Fitting a helical minibinder to an Arm DNA-binding domain

A surface that mixes greasy side chains with lysines and arginines poses a double problem. A binder must cover the nonpolar parts without crowding them, while leaving the charged groups either paired or exposed to water. The target here, an Arm DNA-binding domain-containing protein from Flavobacteriaceae, has such a surface. No binding was measured, and every structure and outcome below comes from a computer prediction.

Target sequence: MQTNSTFSVLFFTRKPRGKSKNHSVYARVTINGKCSEISLKRSVSLNNWDSHKGRALGNNEKARVLNLYLDRVYNKFLDCHKQLIEEGISL

Starting binder sequence: SIFEAIKELLESFRSELKKSGGNSRELLEELDEYYDAFNKLQRKFRRREEEEEEEEGEEEEEEIAAALIAIAAAVSLLFEDFAAAQ

This is the structural model for those sequences.
Amino acid sequence: MQTNSTFSVLFFTRKPRGKSKNHSVYARVTINGKCSEISLKRSVSLNNWDSHKGRALGNNEKARVLNLYLDRVYNKFLDCHKQLIEEGISL
Amino acid sequence: SIFEAIKELLESFRSELKKSGGNSRELLEELDEYYDAFNKLQRKFRRREEEEEEEEGEEEEEEIAAALIAIAAAVSLLFEDFAAAQ
Repeated sequence: MQTNSTFSVLFFTRKPRGKSKNHSVYARVTINGKCSEISLKRSVSLNNWDSHKGRALGNNEKARVLNLYLDRVYNKFLDCHKQLIEEGISL
Repeated sequence: SIFEAIKELLESFRSELKKSGGNSRELLEELDEYYDAFNKLQRKFRRREEEEEEEEGEEEEEEIAAALIAIAAAVSLLFEDFAAAQ
């Protein structure tokens, strides 16, 4: 039933290289303990980010748009992972 | 294979960008970054296949899989947003 394989996605922020107050949003994909990270080319102020949920805070348009995008990213990761499994590729 | 699927995705997006008439330089540069990352992963995977050590190959394979999924997802999302803006 449950396999030994694991798959997870986390959204997090990193301090920008410049003096910007906005932090860059990243995704981390982990498969069986091995991970890769990509920039989502989005930003958010640290005060408007919930690191435990991996989502933007606030009941405003900016937060809503970002969180909808994060939902799209999450679903795309699931689809890509499913595709990898369906092809029988352990690589 | 997933390598072939991602390559087809990259080539399809590049083709659509060229058809769009030239307001796409930044997107082409970003796409080239993903293409470069993809090529590096493909070379890394081929090197693993040429070596017979299975134990290290399995850990490297999982790392490559995570990176490929990340690239595939990022390119797919970028392509969808480009298409919606046309």

The binder has 86 residues and meets the target mainly through its third helix. There, binder I69, A73 and L77 lie along a target helix, while acidic residues pair with target K34, R42, R72 and K76. Each candidate is compared with the working design, the best one so far, which at the outset is the starting binder. All substitutions are in the binder, and the target's residues are labelled as such.

The first candidate combines A67→Y, A73→F and L77→S, and is predicted to bind far more weakly. No reliable complex emerges, so only the old contacts can guide us. A67 grazes target S36, A73 sits against target K76 and F77, and L77 covers target R72, V73 and K76. Aromatic rings may not fit where the alanines were, and serine gives up leucine's nonpolar surface, but these effects cannot be separated.

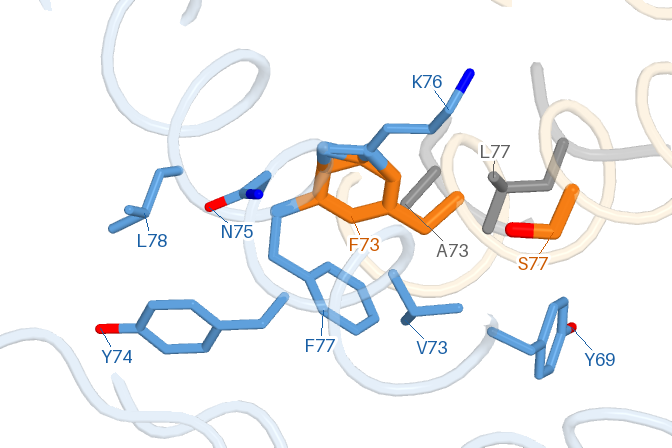
A73→F and L77→S near target V73, K76 and F77, with old side chains in gray, new ones in orange and target residues in blue. Each close-up shows one of several predicted models, with close polar atoms joined by dashes; the discussion ignores those that don't recur across predictions.

With F45→S, A72→T and A73→W, predicted affinity is much lower, and the binder's placement is again uncertain. In the working design, F45 rests on target L91 and A72 just reaches target C80. Serine would strip away a hydrophobic contact, while tryptophan would demand far more room than A73 occupies. Either could be responsible.

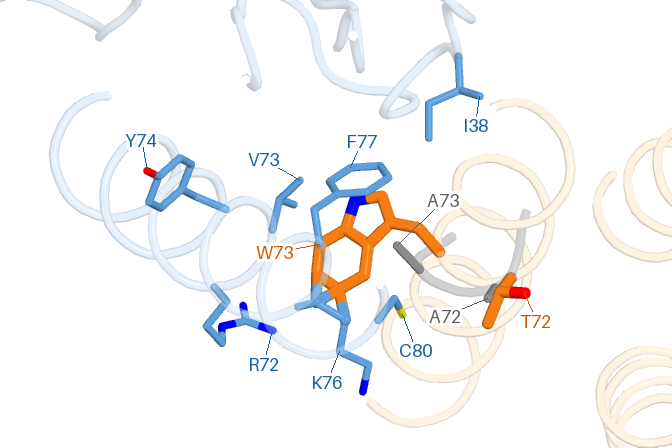
A73→W and A72→T beside target K76, F77 and C80.

Making E59→I, L77→F and E80→L together is expected to hurt badly. The model cannot dock this candidate convincingly. E59 forms a salt bridge with target K34, and E80 does so with target R72 and K76. Hydrocarbon side chains cannot replace these pairings, a plausible cost on top of any poor fit of the ring at 77.

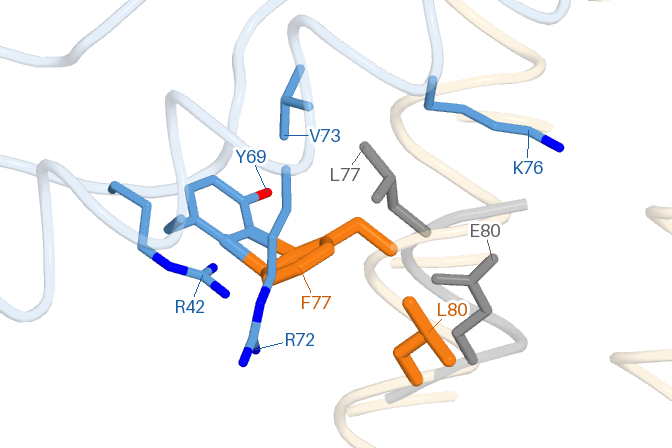
L77→F and E80→L facing target R72, V73 and K76.

I69→L, on its own, leaves predicted binding about the same. Isoleucine touches target F77, C80, H81 and L84. Leucine keeps target C80 and H81 but trades the others for target F7 and I31. The two side chains are equal in size, and moving the branch point seems merely to redistribute the packing. The working design keeps isoleucine.

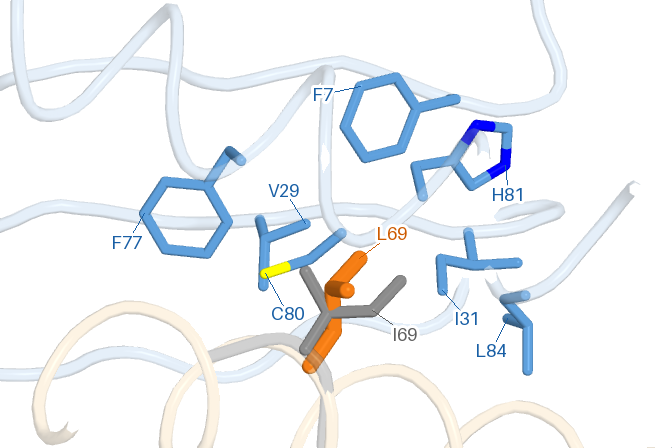
I69→L among target F7, I31, F77, C80, H81 and L84.

The candidate carrying I2→V, A66→E and E80→A comes out far behind in the prediction, without a dependable binding geometry. Valine shortens a side chain that lies on target L84 and I89, and alanine removes the salt bridges of E80. A66 nestles against target I31 and C35, where a carboxylate would probably be costly to bury. Each change is suspect.

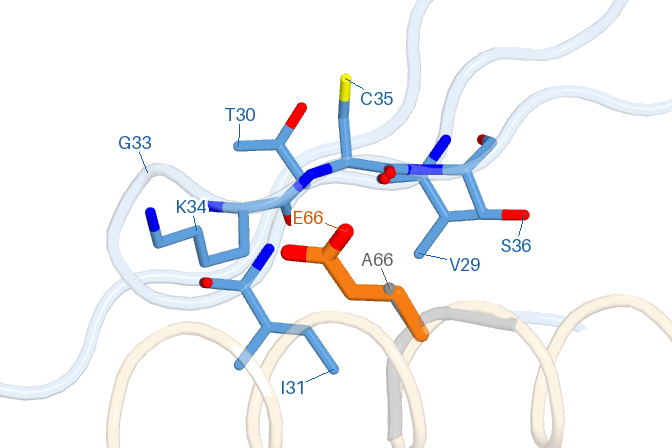
A66→E near target I31 and C35, with the variant laid onto the earlier design's pose.

F3→Y, F45→Y and E80→G are together predicted to diminish binding. Both tyrosines lie against target L91, and Y45 adds a hydrogen bond to its backbone. Elsewhere, binder E33 pairs with target K41. Glycine, however, makes no lasting contact where E80 had salt bridges, and it also tends to destabilize helices. That loss may outweigh the gains.

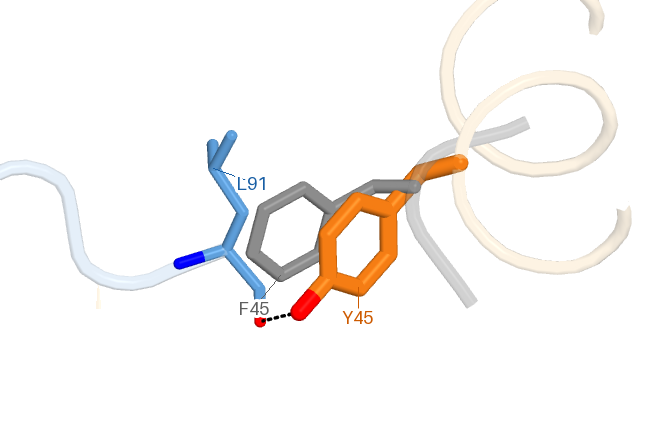
F45→Y next to target L91.

For S1→K, predicted affinity is lower. Serine only brushes target E87, and lysine, despite its complementary charge, finds no stable partner. Binder E33 and Y34 actually gain contacts with target K41 and I38, respectively, so the contacts do not explain this decline.

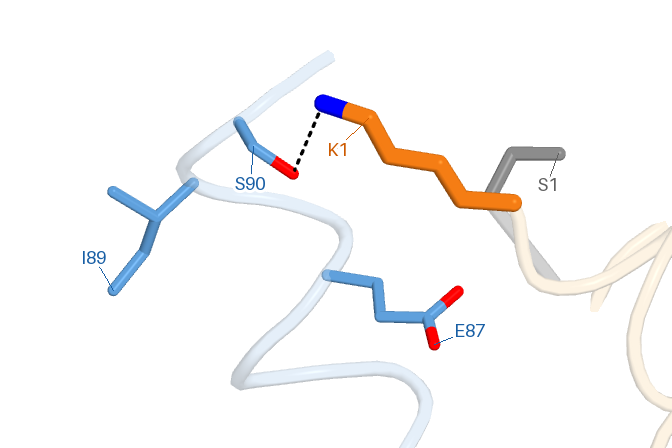
S1→K near target E87, I89 and S90.

E80→F alone is predicted to bind much more weakly. The glutamate's salt bridges to target R72 and K76 vanish, and the ring hardly reaches the arginine. Because this substitution is isolated, it is good evidence that the position favors a negative charge, a reading consistent with the earlier candidates bearing leucine, alanine or glycine there.

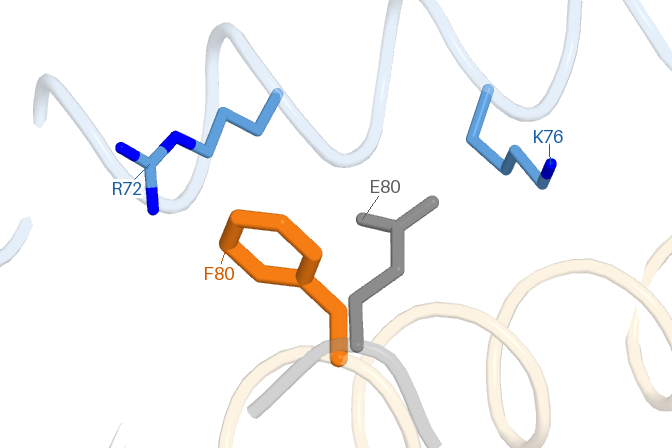
E80→F opposite target R72 and K76.

A70→T makes no real difference to predicted affinity. Threonine retains alanine's contact with target I38 and adds a hydrogen bond to target S36. Meanwhile binder A66 loses touch with target C35, and binder L77 with target K76. Gains and losses may cancel, especially as a hydroxyl must give up water to form its new bond. Alanine stays.

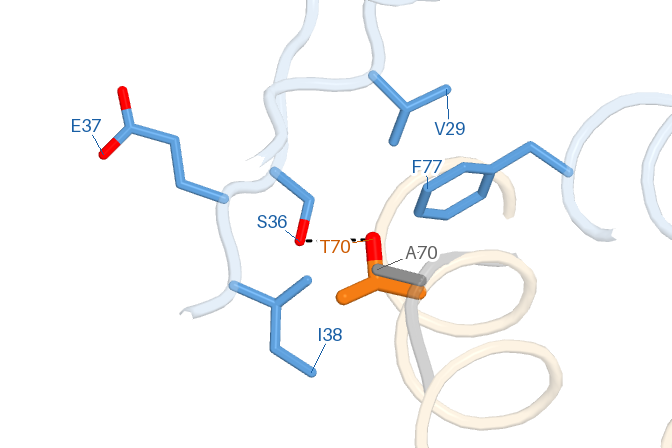
A70→T beside target S36 and I38.

Combining E61→D, A67→Q and A73→Q is expected to hurt severely, and yields no trustworthy complex. E61 and A67 make only glancing contacts, the former with target S90 and L91 and the latter with target S36. A73 is more closely engaged, and a long polar glutamine may sit poorly against target F77, though the other substitutions could contribute.

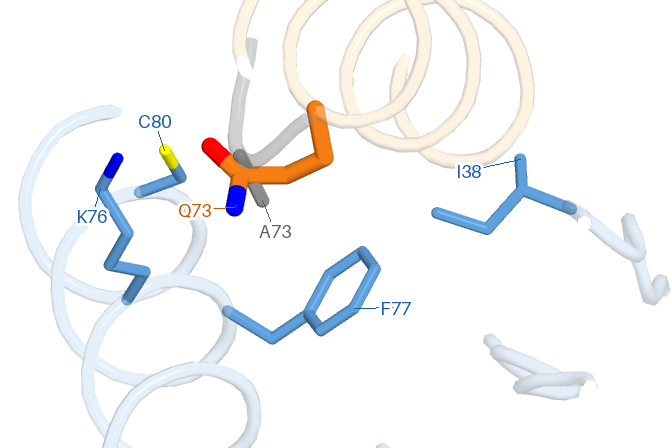
A73→Q near target K76, F77 and C80.

With E62→F, I64→M and A73→F, the binder falls far behind in the prediction. Its position on the target is unresolved. Phenylalanine cannot reproduce the hydrogen bond from E62 to target N32, while I64 has no persistent contact to lose. Every candidate enlarging A73 has now fared very poorly. This suggests a tight space, although that position is never changed alone.

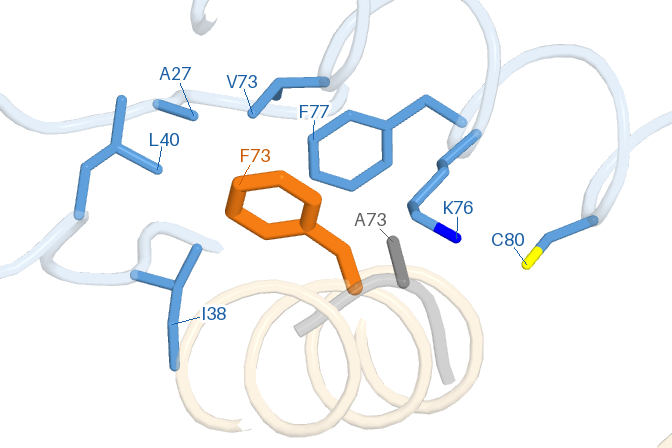
A73→F among target I38, V73, K76 and F77.

I69→V is predicted to bind far more tightly. Valine keeps target F77, C80 and L84, lets go of target H81 and picks up target I31. The binder's N-terminus also engages, with S1 hydrogen bonding to the backbone of target S90 and I2 forming a backbone hydrogen bond with target G88, although E62 loses its bond to target N32.

Leucine also reached target I31 without benefit, so that contact is unlikely to be the whole explanation. Valine is one carbon smaller than either isoleucine or leucine, and may relieve crowding enough for the binder to seat better. This candidate becomes the working design.

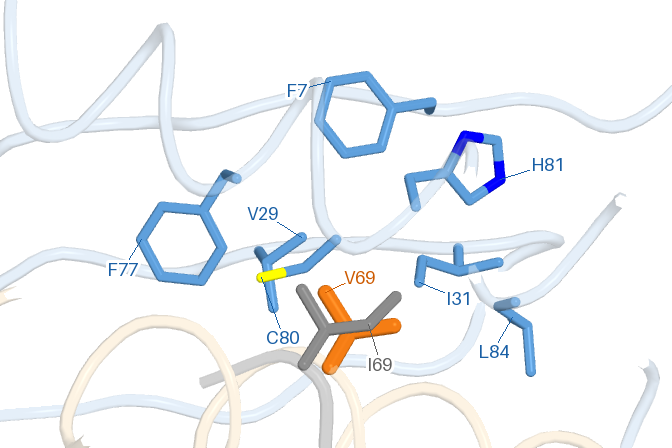
I69→V among target I31, F77, C80, H81 and L84.

On this new background, A72→W is predicted to diminish binding. Alanine now rests on target C80, and tryptophan extends the contact to target Q83. Yet the newly acquired links from binder S1 and I2 to target S90 and G88 disappear. The large ring may shift the binder enough to loosen its N-terminus. It is not kept.

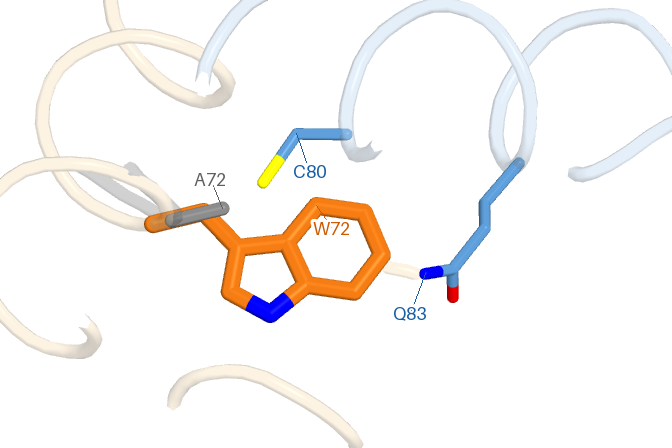
A72→W against target C80 and Q83.

The set I2→M, A5→R and E63→R comes out ahead in the prediction. Where isoleucine touched target L84, the longer, flexible methionine spreads across target L84, I85, I89 and L91, and its backbone hydrogen bond moves from target G88 to S90. R5 lies on target I89, whereas alanine only skimmed target Q83 and E87. R63 contacts target K34, as the glutamate did.

In addition, binder S1 switches its hydrogen bond to the backbone of target L91, and binder E30 and E33 engage target K41. Fuller coverage of the hydrophobic patch is an appealing explanation, but no substitution can be credited individually. All three join V69 in the working design.

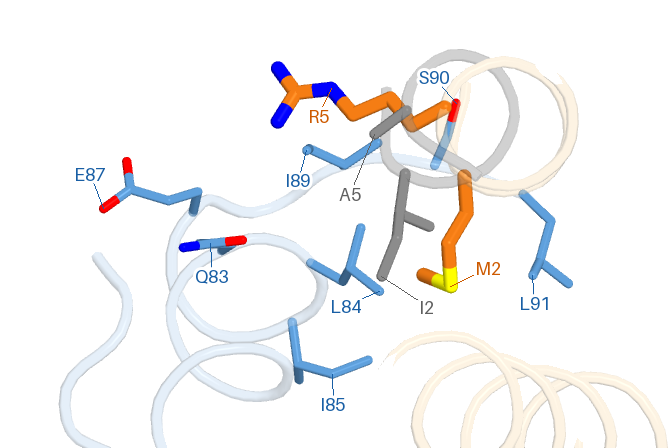
I2→M and A5→R near target L84, I85, I89, S90 and L91.

Predicted binding holds roughly steady with E62→N. The glutamate has a salt bridge to target K34 in the working design, while asparagine simply touches target N32 and K34. Binder E59 takes up the pairing with that lysine, which may compensate, even as binder R63 brings a like charge close to it. E62 is retained.

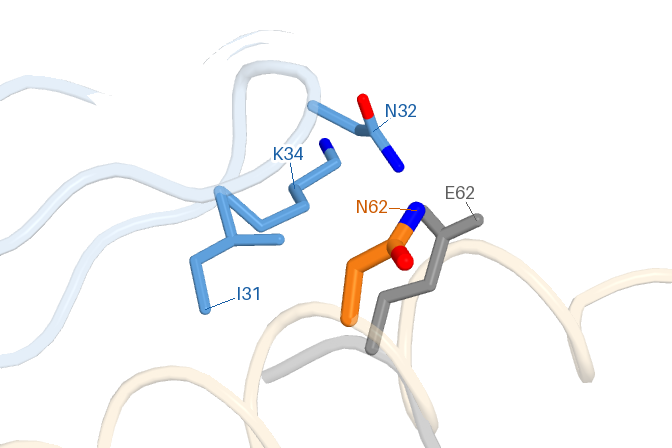
E62→N beside target N32 and K34.

A37→Q, E49→L and A74→M leave predicted affinity essentially unchanged. Position 49 stays clear of the target, and Q37 only grazes target I38. Methionine lies against target I38 and L40, where alanine made little contact, but binder E80 loses its salt bridge to target R72. With no net gain, none is carried forward.

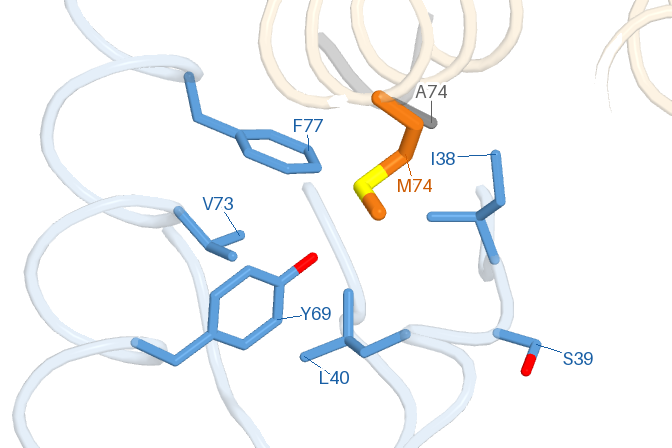
A74→M near target I38 and L40.

The combination E29→R, E62→N and A65→M comes out level in the prediction. Position 29 makes no sustained contact before or after, and E59 again takes over the pairing with target K34. M65 presses on target I85 and L91, which alanine scarcely reached, but binder S1 and I64 lose their contacts with target L91. The methionine may just displace existing interactions, and the working design stands.

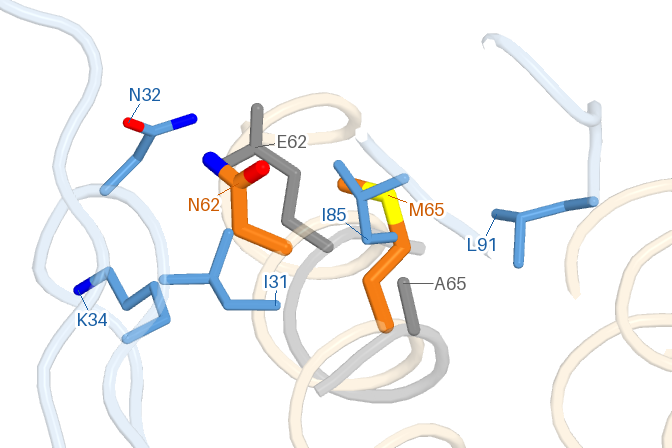
E62→N and A65→M with target N32, K34, I85 and L91.

A74→M by itself is expected neither to help nor to hurt appreciably. It again reaches target I38 and L40, this time with no contacts lost elsewhere. There is apparently room for it, but the added packing brings no predicted benefit, perhaps because immobilizing a flexible side chain has its own cost. Alanine remains.

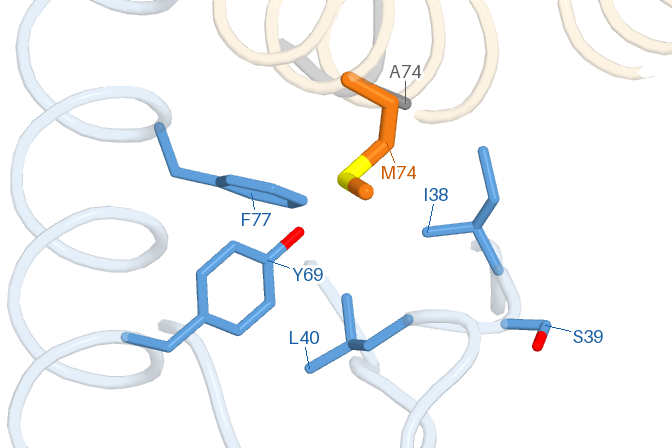
A74→M alongside target I38, L40 and F77.

With E30→D, the binder is predicted to bind more weakly. Glutamate leans on target K41, and aspartate adds a salt bridge to it. Binder R5 also gains polar bonds to target Q83 and E87. However, binder M2 trades target I85 and I89 for C80, and S1 loses its hydrogen bond to target L91. Those distant losses may dominate, or aspartate may suit the helix less well. The substitution is dropped.

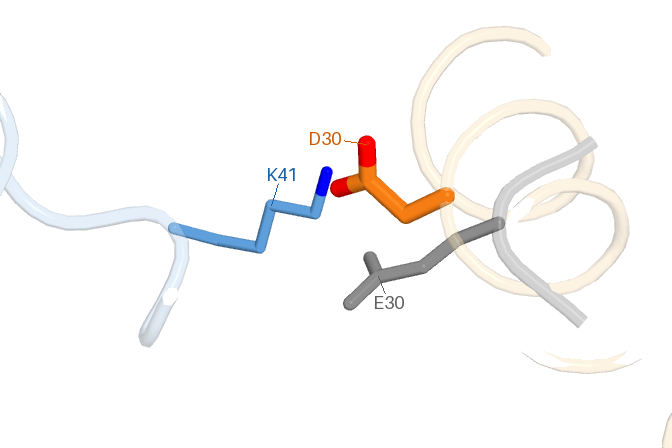
E30→D next to target K41.

The best design overall therefore carries I2→M, A5→R, E63→R and I69→V. It is predicted to bind far more tightly than the starting binder, and its interface is modelled with confidence.

Final binder sequence: SMFERIKELLESFRSELKKSGGNSRELLEELDEYYDAFNKLQRKFRRREEEEEEEEGEEEEERIAAALVAIAAAVSLLFEDFAAAQ

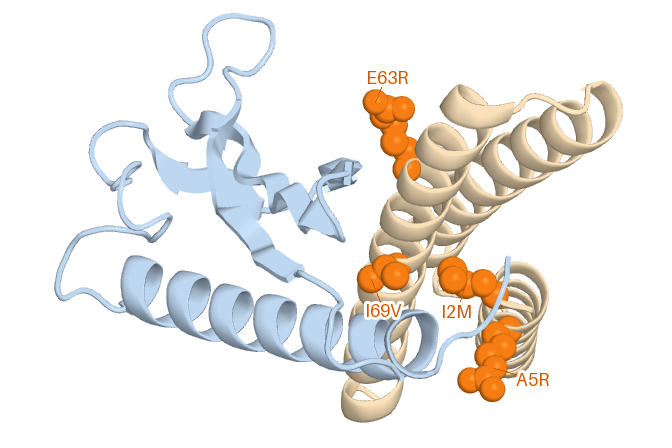
The final complex, with the target in pale blue, the binder in pale orange and side chains that differ from the start as orange spheres.

For this target, the predictions favor compact nonpolar side chains along the middle of the binder's third helix. Valine at 69, against target I31, C80, L84 and I85, gives the clearest gain. Around it, the best design keeps alanines at 70, 72 and 73, facing target I38, K76, F77 and C80, and leucine at 77 over target R72, V73 and K76. Longer hydrophobic groups have their place at the target's C-terminal end, where binder M2, supported by F3, R5, F45 and I64, covers the patch running from target L84 to L91.

The predictions also favor acidic residues around this core. Binder E80, paired with target R72 and K76, has the strongest support. Binder D81 adds a bridge to target R72, and binder E33 one to target K41. An acid near target K34 is present too, though either binder E59 or E62 seems able to do the pairing.

They argue against removing the charge at binder position 80, placing tryptophan at 72, lysine at 1 or aspartate at 30, and, less directly, enlarging 73 or burying a charge at 66. Extra contacts at binder positions 65, 70 and 74 are tolerated without predicted gain, so a new contact is best judged by what happens to the rest of the interface.